Engineer: The target is a DUF1844 domain-containing protein from the PVC group, with this sequence: MDGEGKLKQSGSDLDKEHNGTDKFTQKKISKIPEASFSLFASSLVTQALISLGEVENPFLKTKEQNLDQAKFMIDTLQIIKDKTSGNLTDDETKLLETALYDLRMGYVEKTK

The starting binder is this nanobody: EVQLVESGGGVVQPGGSLRLSCAASGFLFRVHLMYWYRQAAGIERELIASIFDPSNTNYVKSVKGRFTISRDNSENTMYLQMNSLRAEDTGLYYCATALPLLGMPPTIDHWGQGTLVTVSS

Backbone model:
């Protein structure tokens, strides 16, 4: 458990071509994940969690709550679930179902 | 609270195999990117493999073809099957997790405590 958060990159299919002057920081976040439905949906879940104040806003580095925005993100996920009905794998469906349940429970808790 | 607990490390001879596990709790595992890092003595921690789903995995060149990352979302567990182990694979192996941001490089949210793998003859 080294808590210094250091990182080293060595693979050719990673951004090894990044200059290497500060390999620790750059190796931690060097590759953008490939696009997929599950990744797209999970990124919307991230935005909803940020709006609920459950995770830190990565640009402001603070936890902030905007319940109108959280509701917008949750509703958007529901719209996407409805529009993709019948066209998802079991894993994709489970992701949306599980995420919407958790987000809605969090939303209700924050609006008491 | 978020927990990542690695297990399965041990002592193995060159050419041998080990399977590491990372048990996760306290967060919505299914929506997270998951990573294996390793740290040899005196060296910075390095990324070796990543997974979001079975069709979205990545490996550094030094382990590609020898290591296989996988996850079981129903058990909130990620795995690393390590075959054809070499002395340079010796180190502490950490699991790590990140929430995706669409079209952006992710930032690690949490780390496990690490499990030791020693490859020695």
């Amino acid at each position: 458990m080294d808590g210094e958060g250091k990182l080293k990159q060595s693979g050719s299919d990673l951004d090894k071509e990044h200059n290497g002057t500060d390999k620790f920081t750059q190796k931690k976040i060097s590759k953008i994940p490939e696009a997929s439905f599950s990744l797209f949906a999970s990124s919307l879940v991230t935005q909803a969690l940020i709006s609920l104040g459950e995770v830190e806003n990565p640009f402001l580095k603070t936890k902030e709550q905007n319940l109108d925005q959280a509701k917008f993100m949750i509703d958007t996920l529901q719209i996407i679930k409805d529009k993709t009905s019948g066209n998802l794998t079991d894993d994709e469906t489970k992701l949306l179902e599980t995420a919407l349940y958790d987000l809605r429970m969090g939303y209700v808790e924050k609006t008491k | 609270e978020v927990q990542l607990v690695e297990s399965g490390g041990g002592v193995v001879q060159p050419g041998g195999s080990l399977r590491l596990s990372c048990a996760a709790s306290g967060f919505l595992f299914r929506v997270h990117l998951m990573y294996w890092y390793r740290q040899a003595a005196g060296i910075e921690r390095e990324l070796i493999a990543s997974i979001f789903d079975p069709s979205n995995t990545n490996y550094v060149k030094s382990v590609k073809g020898r290591f296989t990352i996988s996850r079981d979302n129903s058990e909130n567990t990620m795995y690393l099957q390590m075959n054809s182990l070499r002395a340079e694979d010796t180190g502490l192996y950490y699991c790590a997790t990140a929430l995706p941001l669409l079209g952006m490089p992710p930032t690690i949210d949490h780390w496990g405590q690490g499990t030791l793998v020693t490859v020695s003859s």

How does it sit?

Analyst: The structures and outcomes here are computed predictions, plausible but unconfirmed by measurement. Numbering is sequential along each chain. The binder's Val31 in CDR1, Phe52 in CDR2, and Leu99, Pro100 and Leu102 in CDR3 gather on the target's helical stretch from Ser38 to Leu49. CDR1 also reaches the helix around target Leu95, and all three CDRs touch the target loop around Pro33.

Engineer: What happens with Pro100→Thr, Leu102→Ile, Gly103→Ile and Met104→Leu in CDR3?

Analyst: Pro100 rests against target Leu39 and Ser42, its backbone hydrogen-bonding to Thr46. Leu102 meets target Phe40 and Ser43, Gly103 grazes Ile32, and Met104 contacts Phe59. The set is predicted to destabilize the complex greatly. No reliable pose emerges, so contacts cannot explain why.

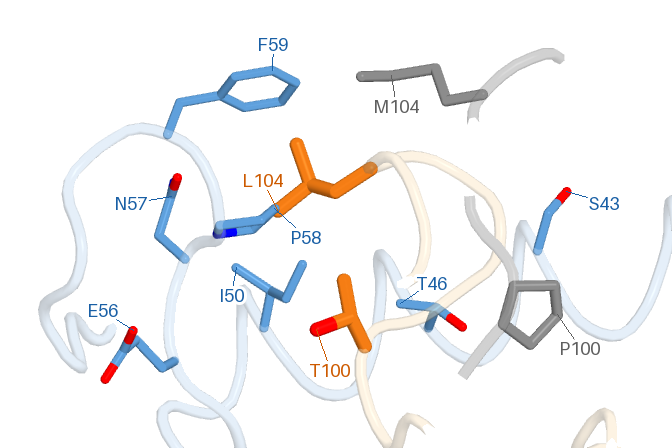
Met104→Leu and Pro100→Thr are overlaid on the earlier pose near target Thr46 and Phe59, with old side chains gray, new ones orange and target residues blue. Dashes in these pictures mark polar contacts in a single prediction; the discussion ignores those that don't recur across predictions.

Engineer: And Asn58→Asp in CDR2?

Analyst: Asn58 lies against target Lys31. This substitution is predicted to stabilize the complex, and the design becomes the running best. In a shifted pose, aspartate keeps the packing and adds a salt bridge to Lys31, so the gain probably comes from pairing opposite charges.

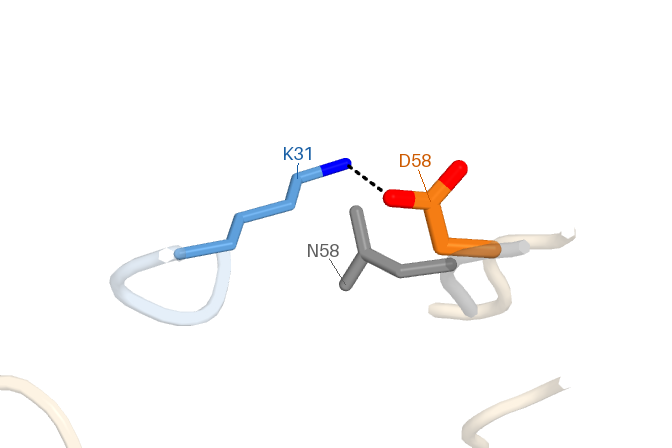
Asn58→Asp is shown beside target Lys31.

Engineer: What about Pro100→Asp?

Analyst: Replacing the proline on target Leu39, Ser42 and Thr46 is predicted to destabilize the complex. Aspartate hydrogen-bonds to target Ser42 and the Ser43 backbone, but the pose shifts and the Thr46 bond disappears. The new bonds may not repay the cost of burying a charge and losing a rigid ring.

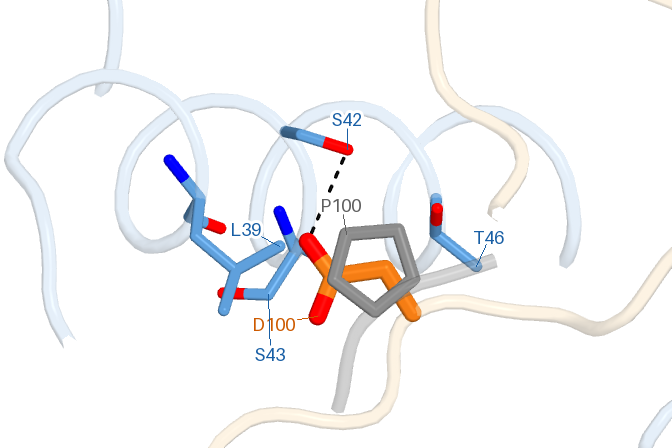
Pro100→Asp appears with target Leu39, Ser42, Ser43 and Thr46.

Engineer: Next door, Leu99→Gln?

Analyst: Leu99 sits on target Thr46 and Val55. Glutamine is predicted to destabilize the complex. It reaches the same partners, but the pose moves, costing Pro100 its backbone bond and CDR1 some packing. This patch probably prefers a nonpolar side chain.

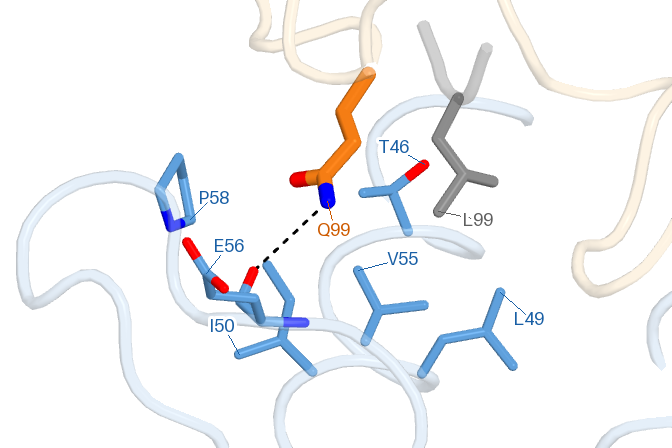
Leu99→Gln is drawn with target Thr46, Leu49 and Val55.

Engineer: How do Met104→Val and Ile108→Asp fare in CDR3?

Analyst: Met104 touches target Phe59, while Ile108 contacts target Ile29 and pairs backbones with Lys27. Together the substitutions are predicted to destabilize the complex. The binder adopts a different pose, with Val104 only brushing Phe59 and Asp108 forming a salt bridge to target Lys61. Lost hydrophobic packing may outweigh that bridge.

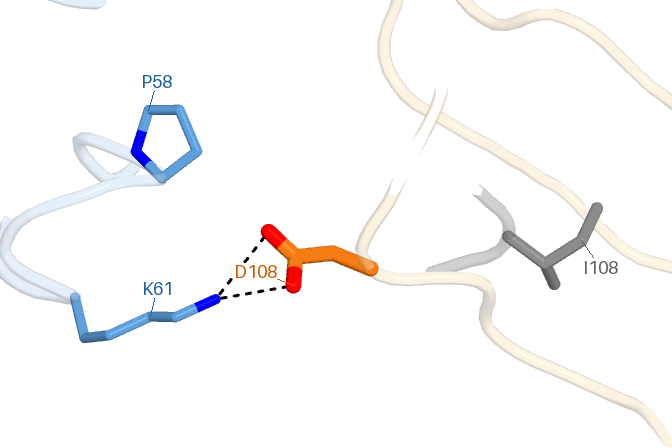
Ile108→Asp is shown near target Pro58 and Lys61, with the old binder overlaid on the new pose.

Engineer: And Ser55→Thr and Asn56→Thr in CDR2, with Leu99→Pro and Pro100→Gly?

Analyst: Ser55 skims target Glu34, and Asn56 hydrogen-bonds to its backbone. Leu99 and Pro100 cover target Leu39, Ser42, Thr46 and Val55. This design is predicted to destabilize the complex severely. The Glu34 bond goes, Pro99 misses Val55, and Gly100 keeps only the backbone bond to Thr46. Thinner packing is a plausible cause, though no substitution can be singled out.

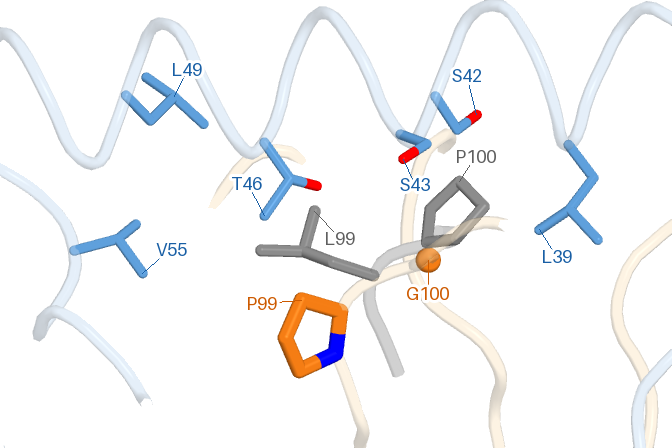
Pro100→Gly and Leu99→Pro appear with target Leu39, Thr46 and Val55.

Engineer: What of Arg30→Tyr in CDR1 with Leu101→Ile in CDR3?

Analyst: Arg30 lies along target Lys94 and Leu95, and Leu101 against target Pro58. The pair is predicted to stabilize the complex, and both join Asp58 in the running best. Tyr30 covers target Leu95, Thr98 and Ala99 and hydrogen-bonds to Asp102, while Ile101 stays on Pro58. The aromatic ring may help, or the branched isoleucine may steady its loop.

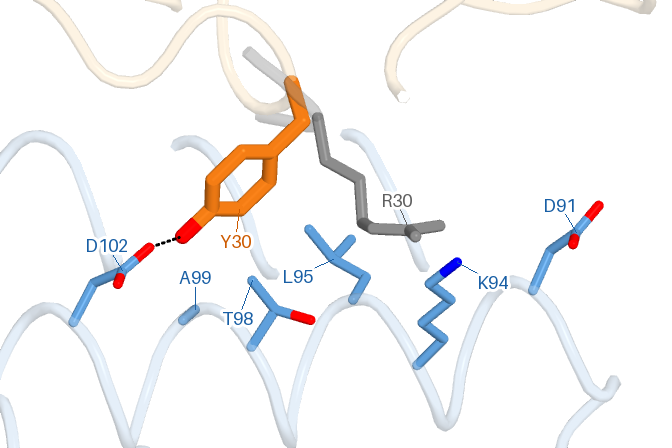
Arg30→Tyr is shown among target Leu95, Thr98, Ala99 and Asp102.

Engineer: Then Val31→His with Leu102→Val?

Analyst: Val31 nestles against target Ser42 and Val45, and Leu102 against target Phe40. A large destabilization of the complex is predicted. His31 hydrogen-bonds to Ser42 in a shifted pose, but Val102 loses Phe40. Valine may be too short there, or histidine too bulky for its site.

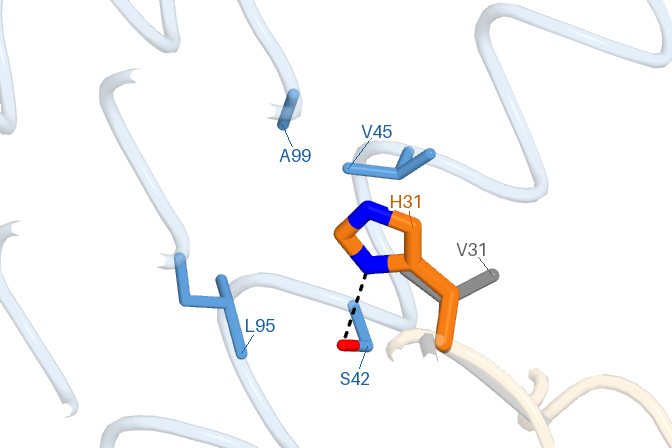
Val31→His is drawn with target Ser42, Val45 and Leu95.

Engineer: And Gly103→Asn with Pro105→Ile in CDR3?

Analyst: Both old residues touch target Ile32, the glycine only lightly. These substitutions are predicted to destabilize the complex. Asn103 finds no lasting partner. Ile105 adds target Ile29, but the binder's Pro106 loses its backbone bond to that residue and Ile108 its packing there. Glycine and proline may shape the loop for their neighbors.

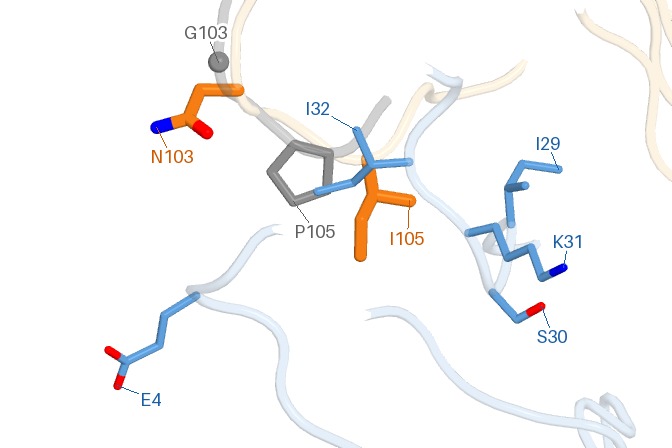
Pro105→Ile and Gly103→Asn appear with target Ile29 through Ile32.

Engineer: What about Val31→Leu, Ile101→Met, Leu102→Gln and Pro105→Tyr?

Analyst: On the target, Val31 meets Ser42 and Val45, and the others meet Pro58, Phe40 and Ile32 respectively. The combination is predicted to destabilize the complex sharply. Leu31 keeps its partners and Tyr105 spreads along the target loop, while Met101 moves to target Phe59 and Gln102 trades Phe40 for a hydrogen bond to target Ser43. Giving up nonpolar contact with Pro58 and Phe40 may contribute.

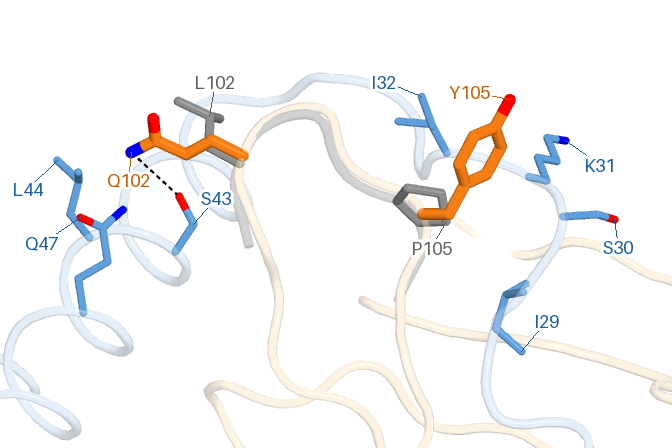
Pro105→Tyr and Leu102→Gln are shown with target Ile29, Ile32 and Ser43.

Engineer: Met104→Gln alone?

Analyst: Met104 leans on target Phe59. Predicted stability is essentially unchanged, and the running best keeps methionine. Glutamine leaves Phe59 and merely grazes target Ile32 and Pro33, suggesting that the old contact matters little.

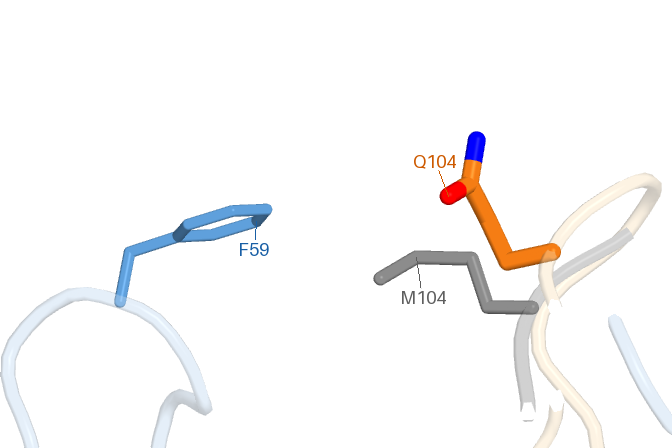
Met104→Gln is drawn near target Phe59.

Engineer: And Pro100→Ser?

Analyst: The proline still contacts target Leu39, Ser42 and Thr46. Serine is predicted to destabilize the complex greatly. It retains Leu39 and the Thr46 bond but loses Ser42 as the pose shifts. The ring's fit and rigidity probably matter beyond that backbone bond.

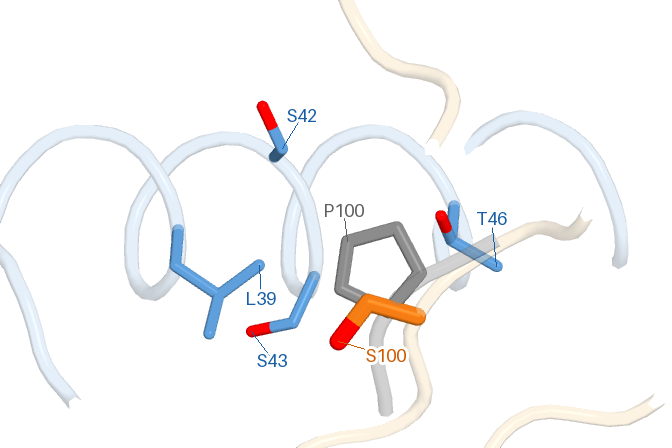
Pro100→Ser appears beside target Leu39, Ser42 and Thr46.

Engineer: How does Leu33→Phe do in CDR1?

Analyst: Leu33 touches target Pro33. The complex is predicted to be about as stable as before, so the running best stands. Phenylalanine also reaches target Leu39 in a shifted pose. There seems to be room for the ring, with little benefit by itself.

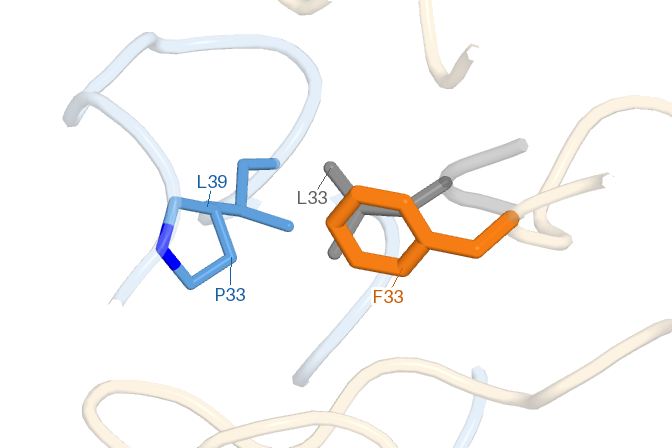
Leu33→Phe is shown with target Pro33 and Leu39.

Engineer: What about Pro100→Gln, Leu102→Asn, Pro105→Gln and Ile108→Met?

Analyst: The old residues' target partners include Ser42, Phe40, Ile32 and Ile29, respectively. This design is predicted to destabilize the complex severely. Those contacts vanish, although Gln100 and Asn102 gain hydrogen bonds to the helix. Polar bonds appear to be poor replacements for this packing.

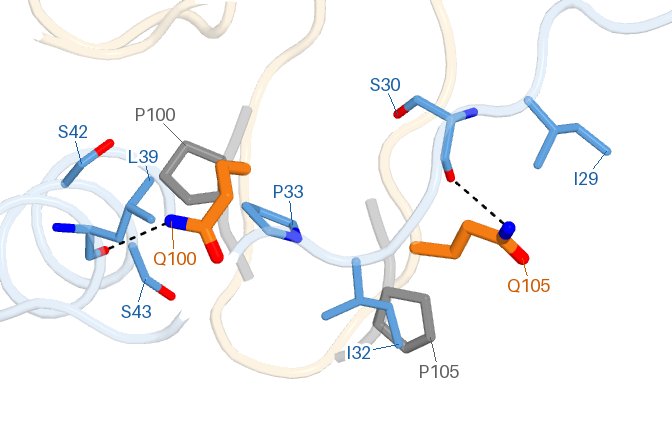
Pro100→Gln and Pro105→Gln are drawn with target Ile29, Ile32, Leu39 and Ser42.

Engineer: And Tyr30→Arg, Leu33→Phe, Thr57→Ile and Met104→Gln?

Analyst: Tyr30 spans target Leu95 to Asp102, Leu33 meets target Pro33, and Met104 target Phe59. Thr57 in CDR2 has no consistent partner. The set is predicted to stabilize the complex and is carried into the running best. Arg30 returns to target Lys94 and Leu95, Phe33 adds Leu39, Gln104 brushes Pro33, and Ile57 still lacks a partner. Elsewhere, binder Asp53 gains a hydrogen bond to target Ser36, and Val31 and Asn56 gain packing. Phe33 and Gln104 were each neutral alone, so the contacts point to no single cause.

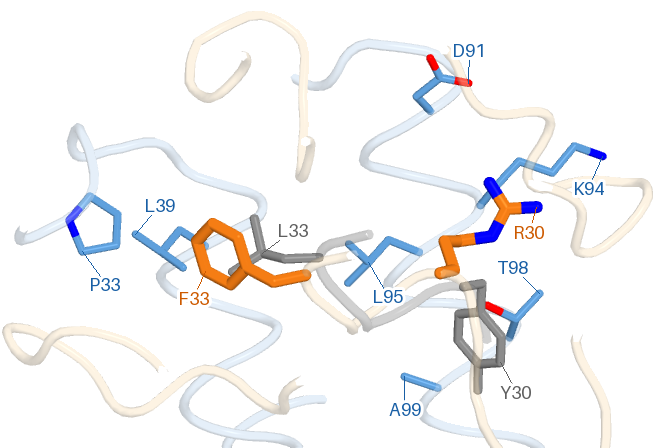
Tyr30→Arg and Leu33→Phe appear with target Pro33, Leu39, Lys94 and Leu95.

Engineer: What happens with Phe33→Leu, Ile57→Thr, Asp58→Asn and Ile101→Val?

Analyst: Phe33 contacts target Pro33 and Leu39, Ile57 has no regular contact, Asp58 pairs with target Lys31, and Ile101 rests on target Pro58. The substitutions are predicted to destabilize the complex greatly. Leu33 falls short of Leu39, Val101 leaves Pro58, and both the salt bridge and binder Asp53's hydrogen bond disappear. These losses probably add up.

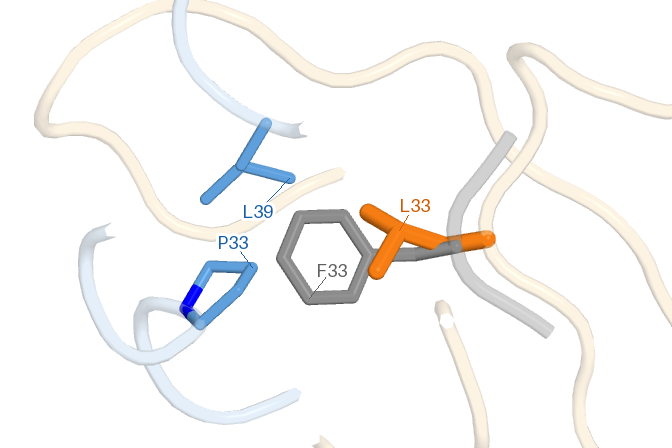
Phe33→Leu is shown beside target Pro33 and Leu39.

Engineer: Which design is best overall?

Analyst: The one carrying Leu33→Phe, Thr57→Ile, Asn58→Asp, Leu101→Ile and Met104→Gln. Relative to the start, this set is predicted to stabilize the complex greatly, and the interface is confidently modelled. Its sequence is: EVQLVESGGGVVQPGGSLRLSCAASGFLFRVHFMYWYRQAAGIERELIASIFDPSNIDYVKSVKGRFTISRDNSENTMYLQMNSLRAEDTGLYYCATALPILGQPPTIDHWGQGTLVTVSS

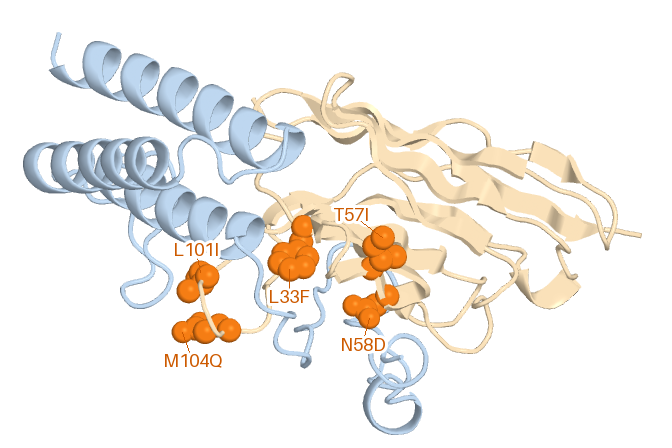
The whole final complex shows the target in pale blue and the binder in pale orange, with side chains that differ from the start as orange spheres.

Engineer: So what does this target want from a binder?

Analyst: The predictions favor a well-shaped, nonpolar surface against the target helix around Ser42. Binder Pro100 is the clearest requirement, since every design replacing it fares worse, and leucine is preferred over glutamine at 99. Val31, Ile101, Leu102, Pro105 and Ile108 also look worth keeping, though that evidence comes from combined substitutions. Phe52 packs on the same helix but is never varied.

They also favor a negative charge at binder position 58, facing target Lys31. There is more freedom at binder position 30, which accepts arginine or tyrosine, 33, which accepts leucine or phenylalanine, and 104, which accepts methionine or glutamine. They disfavor removing the CDR3 prolines at 100 and 105, shortening the side chains at 101 and 102, and trading central hydrophobic packing for polar groups, even when new hydrogen bonds form.